Tuning a minibinder against an HPt domain

A histidine on one of the target's helices marks this binding site, alongside hydrophobic side chains and several basic ones. The target is an HPt domain-containing protein from Rhodobacterales, and the binder is a 65-residue minibinder that meets it with a helix, two strands and nearby loops. All structures and effects described here are computed predictions, plausible but untested by experiment.

Target sequence: MTALTKHVDIAIRGVRDRFLDRLGERCLEIETLMLAVDDRRPEQRLIKEIAMRAHKTAGISPTLGFKDLGEIALRVESRLSDYVSAGDWPACRQMIEELLDQMEAALDQTL

Starting binder: NFVRRFSFKGPTKEDADDLITALKKVEDSKEIKFKVVLENGEVKIMSVKEAIDYLISLRKKLANQ

Folding the sequences together gives this model.
């Protein structure tokens, strides 16, 4: 009886831990992609790669208790989907940096 | 008696597989319910087995992409 709520929590913690492992890899990938972007002429290909990773970050973040992370990830995905020209890039960069901050915050939480 | 909120807006294949495996450990519970937010924004109350079936259907769609 006592195990039912505990059992769900234990099972979800495993999912949360693996999500965080993948999040760490994704954070590094986004940082690498950001470094590859030429701020004077941002390549659409690289922007799409960042947007895809924001999409994947949003996925089950709220289910695992990472509400703020999920929110910024959806905003970044939406903003990058609306990307039109190099003039848009500084605003996109700022939002991506906010996403990276939230990813780091989630990774810094206790095990 | 216990209701958890789940959001499945675009899970990755790996996250879906992890959730399926985790929920199967408690799939026989009649007391656990989930408030699931569907991709269309609709909210449904699901048993553990129903949530697993839903995740499997989402996982199947991801395998085709």
């Amino acid at each position: 009886m006592t195990a039912l709520t505990k059992h769900v929590d234990i099972a979800i913690r495993g999912v949360r831990d693996r999500f965080l492992d993948r999040l760490g890899e994704r954070c590094l990938e986004i940082e690498t992609l950001m470094l590859a972007v030429d701020d004077r002429r941002p390549e659409q290909r690289l922007i799409k790669e960042i947007a895809m990773r924001a999409h994947k970050t949003a996925g089950i973040s709220p289910t695992l208790g990472f509400k703020d992370l999920g929110e910024i990830a959806l905003r970044v995905e939406s903003r990058l989907s609306d990307y039109v020209s190099a003039g848009d890039w500084p605003a996109c960069r700022q939002m991506i940096e906010e996403l990276l901050d939230q990813m780091e915050a989630a990774l810094d939480q206790t095990l | 008696n216990f209701v958890r909120r789940f959001s499945f807006k675009g899970p990755t294949k790996e996250d879906a597989d992890d959730l399926i495996t985790a929920l199967k450990k408690v799939e026989d519970s009649k007391e656990i319910k989930f408030k699931v937010v569907l991709e269309n924004g609709e909210v449904k109350i699901m048993s553990v087995k129903e949530a697993i079936d839903y995740l499997i259907s989402l996982r199947k769609k991801l395998a085709n992409q």

Each step mutates the running best, initially the starting binder, and is compared with it.

Step 1. K9→R changes a binder loop lysine that only grazes target G59. With this mutation, the binder is predicted to bind about as tightly as before. The arginine reaches target L74 and preserves the positive charge, but the contact brings no clear benefit, so the lysine stays.

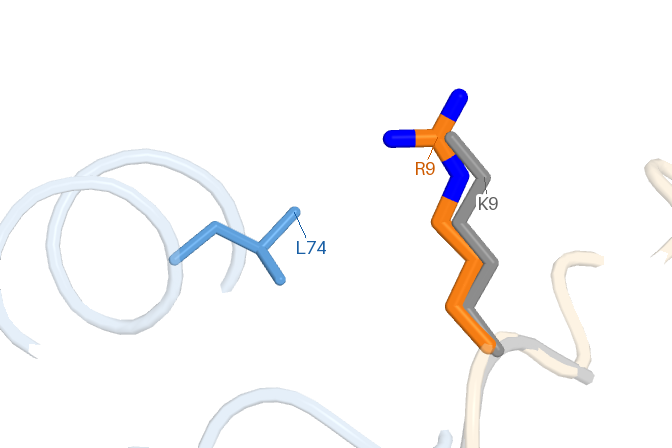
K9→R beside target L74, with the old side chain in gray, the new one in orange and the target's residues in blue. The close-ups each come from a single predicted structure, whose polar contacts are dashed; the text goes by what most predictions agree on, which may be fewer bonds.

Step 2. K9→E reverses the charge at the same loop position near target G59. This mutation is expected to weaken the complex and is dropped. The variant cannot be placed reliably on the target. Since lysine and arginine both do better, the position may prefer a long, positive side chain.

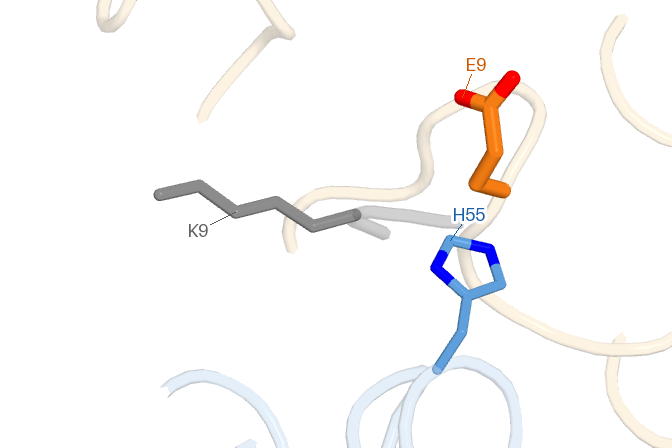
K9→E overlaid on the earlier design's pose, with target H55.

Step 3. S7→D, G10→Q and E14→F come together. In the binder, first-strand S7 makes a backbone hydrogen bond to target T63, loop G10 brushes target H55 and G59, and helical E14 rests on target R22. Following these mutations, predicted binding is reduced, and none is kept. No dependable pose emerges, and the loss cannot be assigned to any one change.

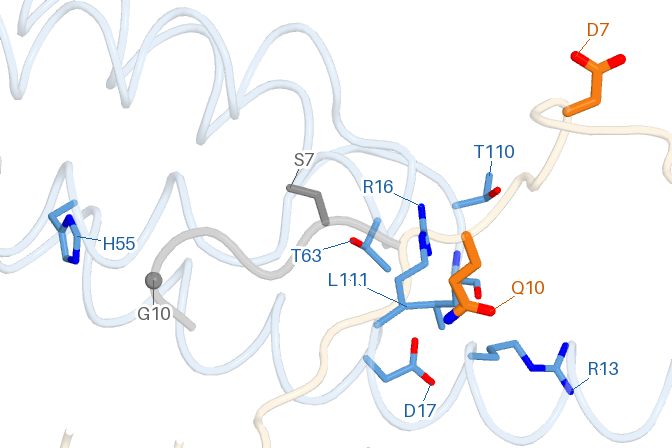
S7→D and G10→Q overlaid on the earlier pose, with target residues including H55 and T63.

Step 4. E31→Y puts an aromatic ring in a binder loop, where glutamate lies against target L4. With it in place, the binder is predicted to underperform the running best, so E31 stays. Tyrosine might seem a natural partner for leucine, but the modelled complex is too uncertain to explain the loss.

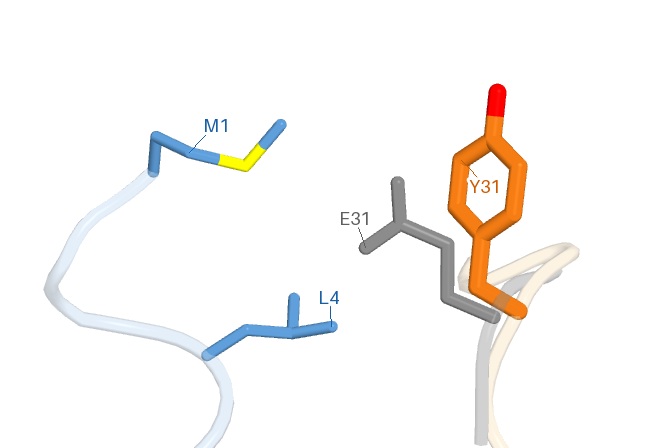
E31→Y overlaid on the earlier pose, near target M1 and L4.

Step 5. A22→V enlarges a binder helix residue that sits against target A11. With valine, the binder is predicted to bind less tightly, and alanine is retained. The new contacts are unresolved. A branched side chain may crowd a spot where the two helices approach closely.

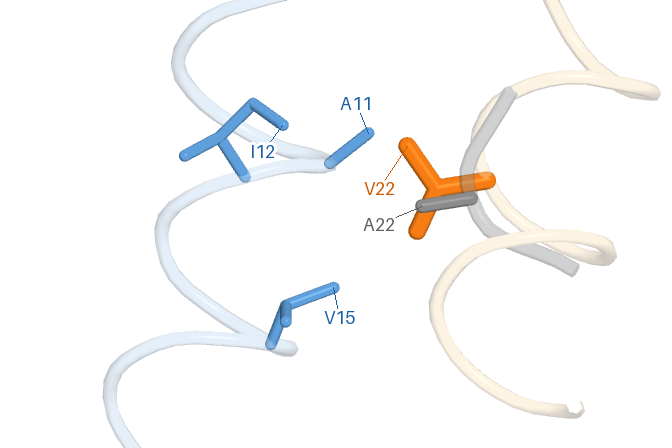
A22→V overlaid on the earlier pose, facing target A11, I12 and V15.

Step 6. E14→Y replaces the binder helix glutamate resting on target R22. The mutation is expected to weaken the complex and is set aside. There is no trustworthy pose, but an acid plausibly suits this arginine-bearing surface better than a ring does, which would also fit step 3.

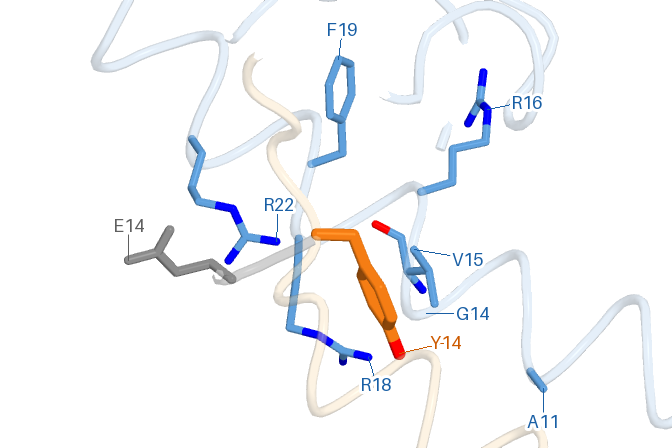
E14→Y overlaid on the earlier pose, with target residues including R18, F19 and R22.

Step 7. V26→I adds one carbon to a binder helix residue touching target H7. Following this mutation, predicted binding is enhanced, and the variant becomes the running best. Isoleucine keeps target H7 and also reaches target A11, although binder I32 loses contact with target L4. The extra reach probably fills space along the target helix.

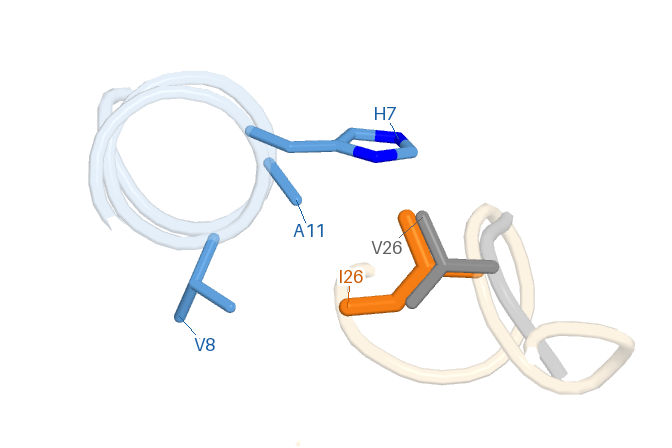
V26→I with target H7, V8 and A11.

Step 8. T12→L alters a binder loop threonine lying against target K56. With leucine in place, the binder is expected to fall short of the running best, so T12 stays. Leucine still meets target K56, but binder I26 loses target H7. The larger residue gains no new partner and may nudge the helix that follows it.

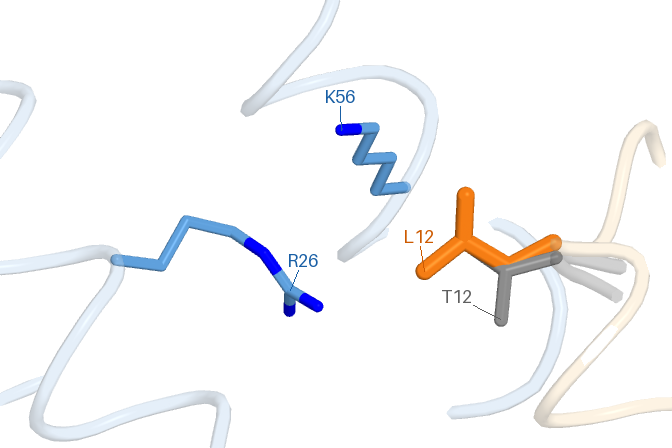
T12→L with target R26 and K56.

Step 9. F2→K, R4→I and D15→Y are combined. Binder loop residue F2 touches target L4 and T5. First-strand R4 contacts target V8, forms a salt bridge with target D9 and hydrogen-bonds to the backbone of target T63. Helical D15 pairs with target R22 and touches target I60. With these mutations, the binder is predicted to bind far less tightly, and all are discarded. No reliable pose remains. Removing both salt bridges is a plausible cause, though the effects cannot be separated.

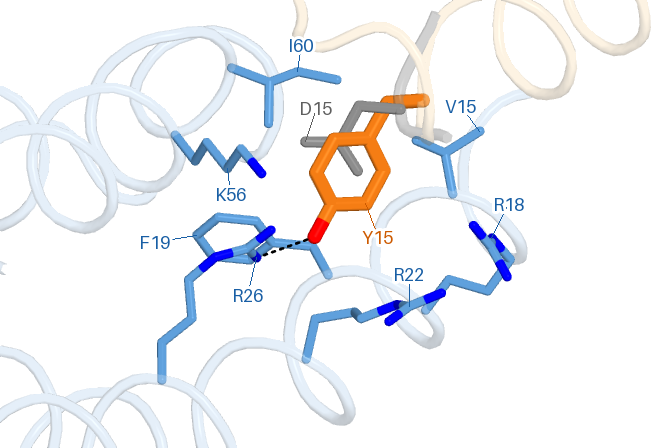
D15→Y among target residues including F19, R22, K56 and I60.

Step 10. I32→F changes a residue on the binder's second strand that contacts target V8. It is expected to weaken the complex greatly, so isoleucine stays. The variant's placement is uncertain, but a rigid ring may not fit the space that isoleucine occupies.

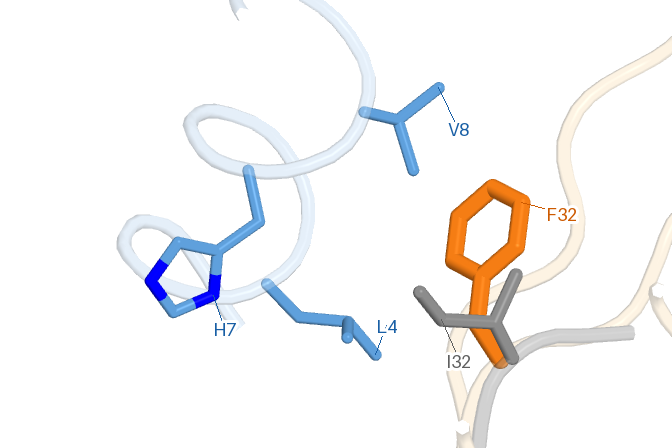
I32→F with target L4, H7 and V8.

Step 11. F34→R, further along that strand, replaces another binder residue touching target V8. Following this mutation, predicted binding falls sharply, and F34 is retained. No new contacts can be trusted. Putting a charge into hydrophobic surroundings probably disturbs the interface or the binder's own fold.

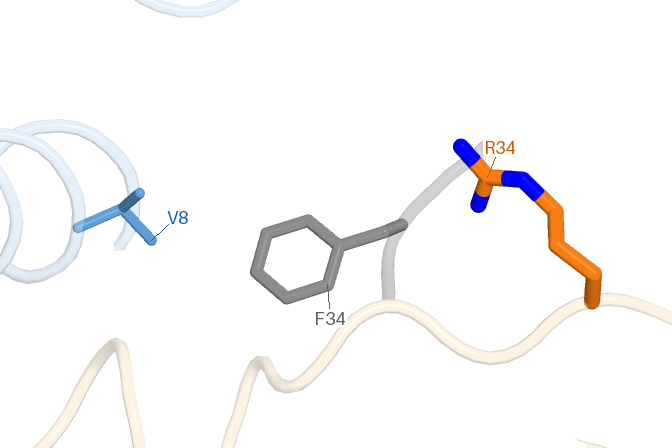
F34→R overlaid on the earlier pose, beside target V8.

Step 12. D15→E lengthens the binder helix acid that pairs with target R22 and touches target I60. With glutamate in place, the binder is predicted to underperform the running best, so D15 stays. The contact with target I60 survives, but both this position and binder D18 lose their salt bridges to target R22. The charge is unchanged, which suggests that the network depends on side-chain length.

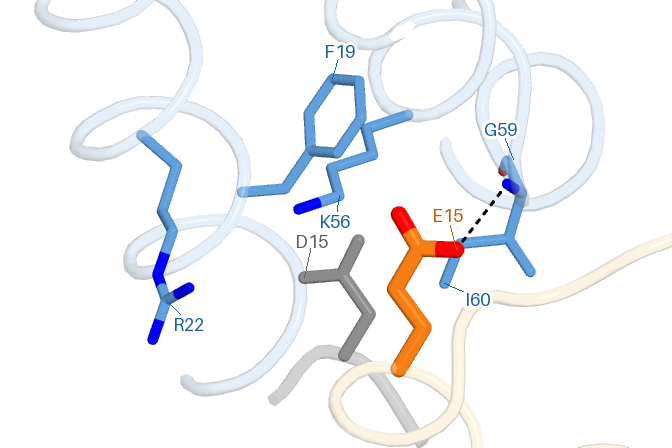
D15→E with target residues including R22, K56 and I60.

Step 13. K9→R returns, now in the binder carrying I26, where the loop lysine still only grazes target G59. With arginine, the binder is predicted to bind more tightly and becomes the running best. R9 itself only skims target G59, while binder I32 regains target L4. The local contacts do not explain the gain, but comparison with step 1 suggests that a mutation's value can depend on its background.

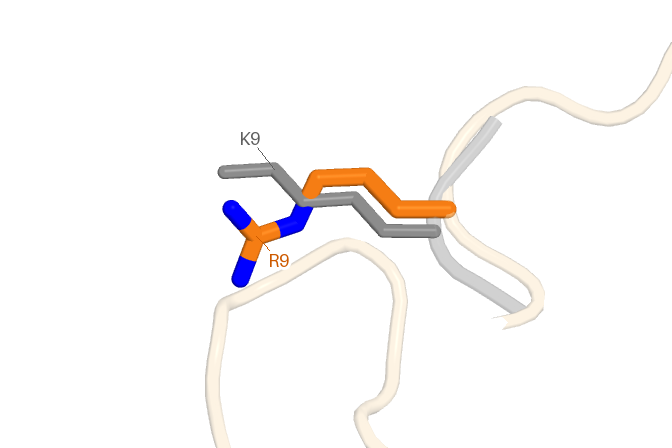
K9→R, with no target residue near enough to be drawn.

Step 14. R5→L, G10→N and E27→K come together. In the binder, first-strand R5 brushes target T63, loop G10 brushes target H55 and G59, and loop E27 has no lasting target contact. The set is expected to strengthen the complex, and all three are carried forward. N10 settles against target H55, while L5 and K27 make no steady contact. Binder R4 gains target T5, binder F6 gains target V8, and the backbones of binder S7 and target T63 form a hydrogen bond. Meanwhile, binder S7 leaves target P62, and binder E31 and I32 leave target L4. A better-seated first strand may explain the gain, but no single mutation can be credited.

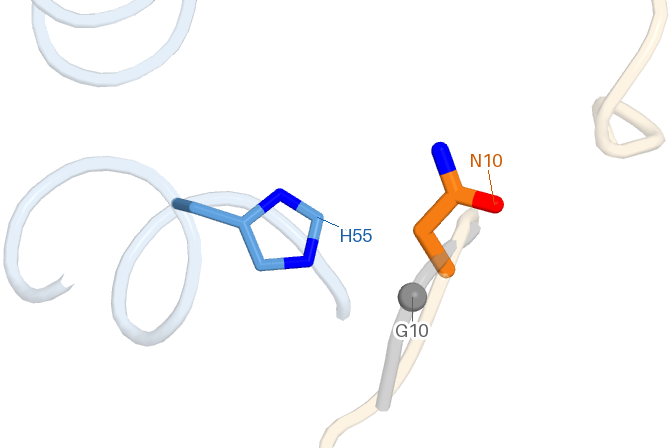
G10→N beside target H55.

Step 15. F8→V, D15→V and L19→M alter binder residues that all touch target I60. F8 lies on the first strand, while on the helix D15 also pairs with target R22 and L19 also meets target V15. Following these mutations, predicted binding is greatly reduced, and none is kept. Both valines still touch target I60, but the salt bridge is gone and methionine trades target I60 for I12. The binder shifts, and its S7 loses the backbone pairing with target T63. Any of the three could contribute.

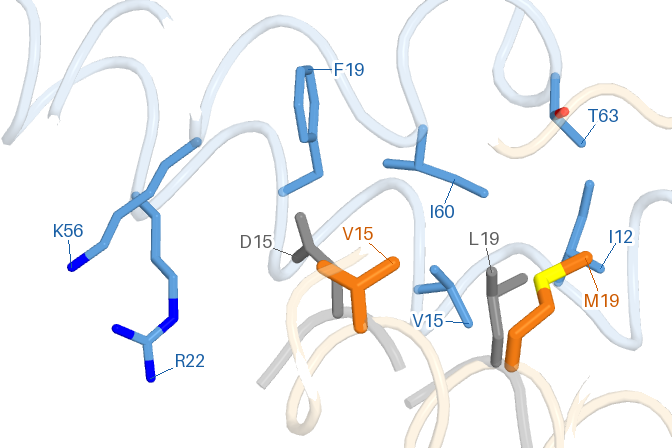
L19→M and D15→V with target residues including I12, V15, R22 and I60.

Step 16. F34→H changes the binder's second-strand phenylalanine, which now only skims target T63. With histidine in place, the binder is predicted to fall far behind the running best, so F34 stays. No reliable pose is found. Taken with step 11, this suggests that the position needs a nonpolar side chain, perhaps to support the binder's core.

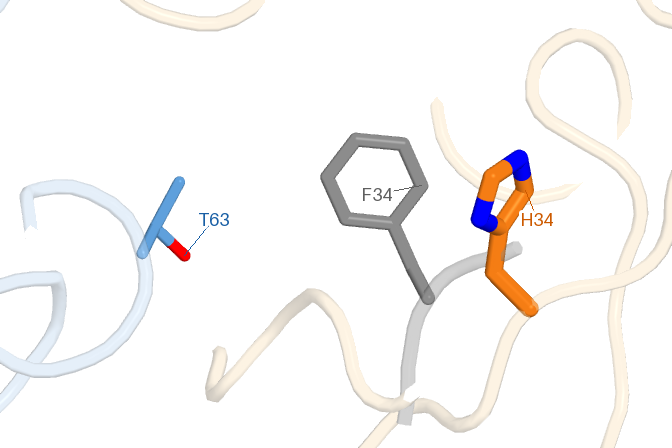
F34→H overlaid on the earlier pose, near target T63.

Step 17. F8→L shrinks the binder's first-strand residue resting on target I60. With leucine, the binder is predicted to bind much less tightly, and F8 is retained. Leucine hardly reaches target I60 and the binder shifts. Its F2 and F6 find new contacts, but its S7 loses the backbone pairing with target T63. The phenyl ring probably holds the strand in position, which may also bear on step 15.

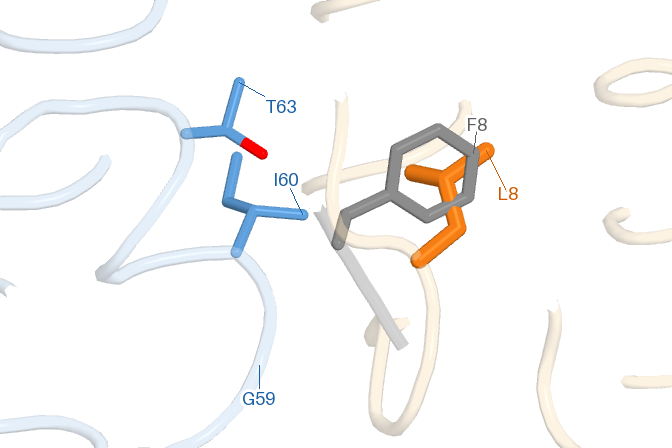
F8→L with target G59, I60 and T63.

Step 18. F8→Y, R9→Y and A22→R span the binder's first strand, loop and helix. F8 rests on target I60, R9 now contacts target L74 and pairs backbones with target G59, and A22 now faces target I12. These mutations are expected to weaken the complex severely and are dropped. The pose is unresolved. Crowding at binder position 22 would agree with step 5, though either tyrosine may also cost something.

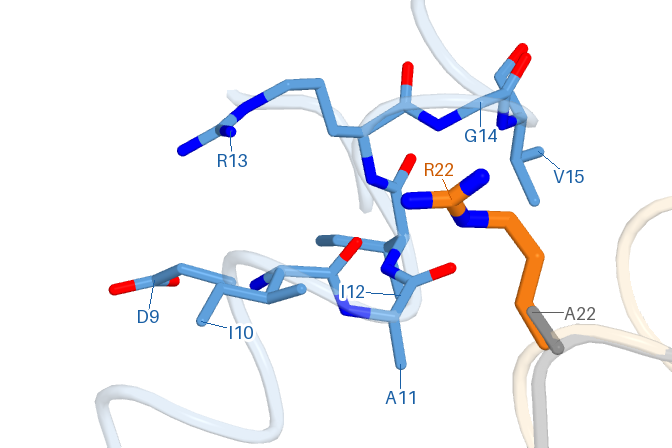
A22→R overlaid on the earlier pose, with target residues including A11, I12 and V15.

Step 19. R4→W, F8→Y and A22→L are combined. On the binder's first strand, R4 touches target T5 and pairs with target D9, and F8 rests on target I60. Helical A22 meets target I12. Following these mutations, predicted binding drops steeply, and none is kept. The variant has no dependable placement. A lost salt bridge, a buried hydroxyl and a crowded helix contact are all possible causes.

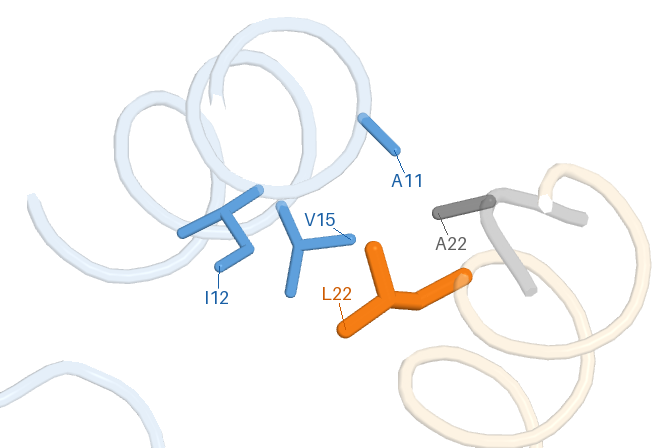
A22→L with target A11, I12 and V15.

The best design overall is the one from step 14, carrying R5→L, K9→R, G10→N, V26→I and E27→K. It is predicted to bind far better than the starting binder, and its interface is modelled with confidence.

Final binder: NFVRLFSFRNPTKEDADDLITALKKIKDSKEIKFKVVLENGEVKIMSVKEAIDYLISLRKKLANQ

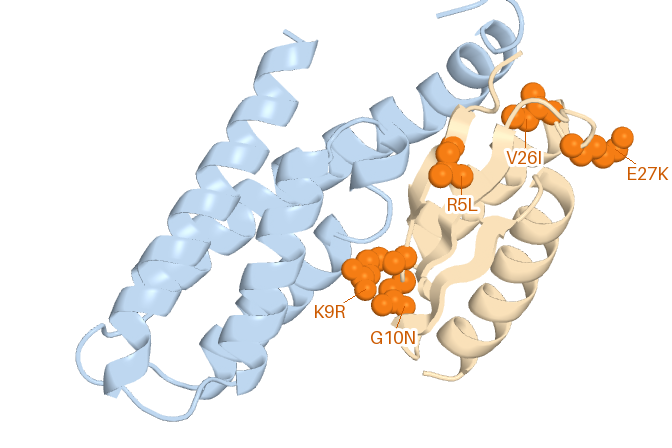
The whole final complex, with the target in pale blue, the binder in pale orange and the side chains that differ from the start as orange spheres.

The predictions favor a closely fitted hydrophobic center. Binder F8 and L19 cover target I60, and leucine is a poor substitute for the ring at position 8. Binder F6 and I32 meet target V8, a small A22 sits against target I12, and I26 spans target H7, V8 and A11.

Around that center, they favor matched charges and backbone pairing. The binder's acidic E14, D15 and D18 face the basic patch of target R18 and R22, with aspartate preferred at position 15, while binder R4 pairs with target D9. The backbones of binder S7 and R9 bond to target T63 and G59, respectively. Binder N10 meets target H55, although its individual worth is untested.

The changes to avoid in the binder, by these predictions, are extra bulk at positions 12, 22 and 32, an acid at 9, tyrosine in place of the glutamates at 14 and 31, and a polar or charged replacement for F34.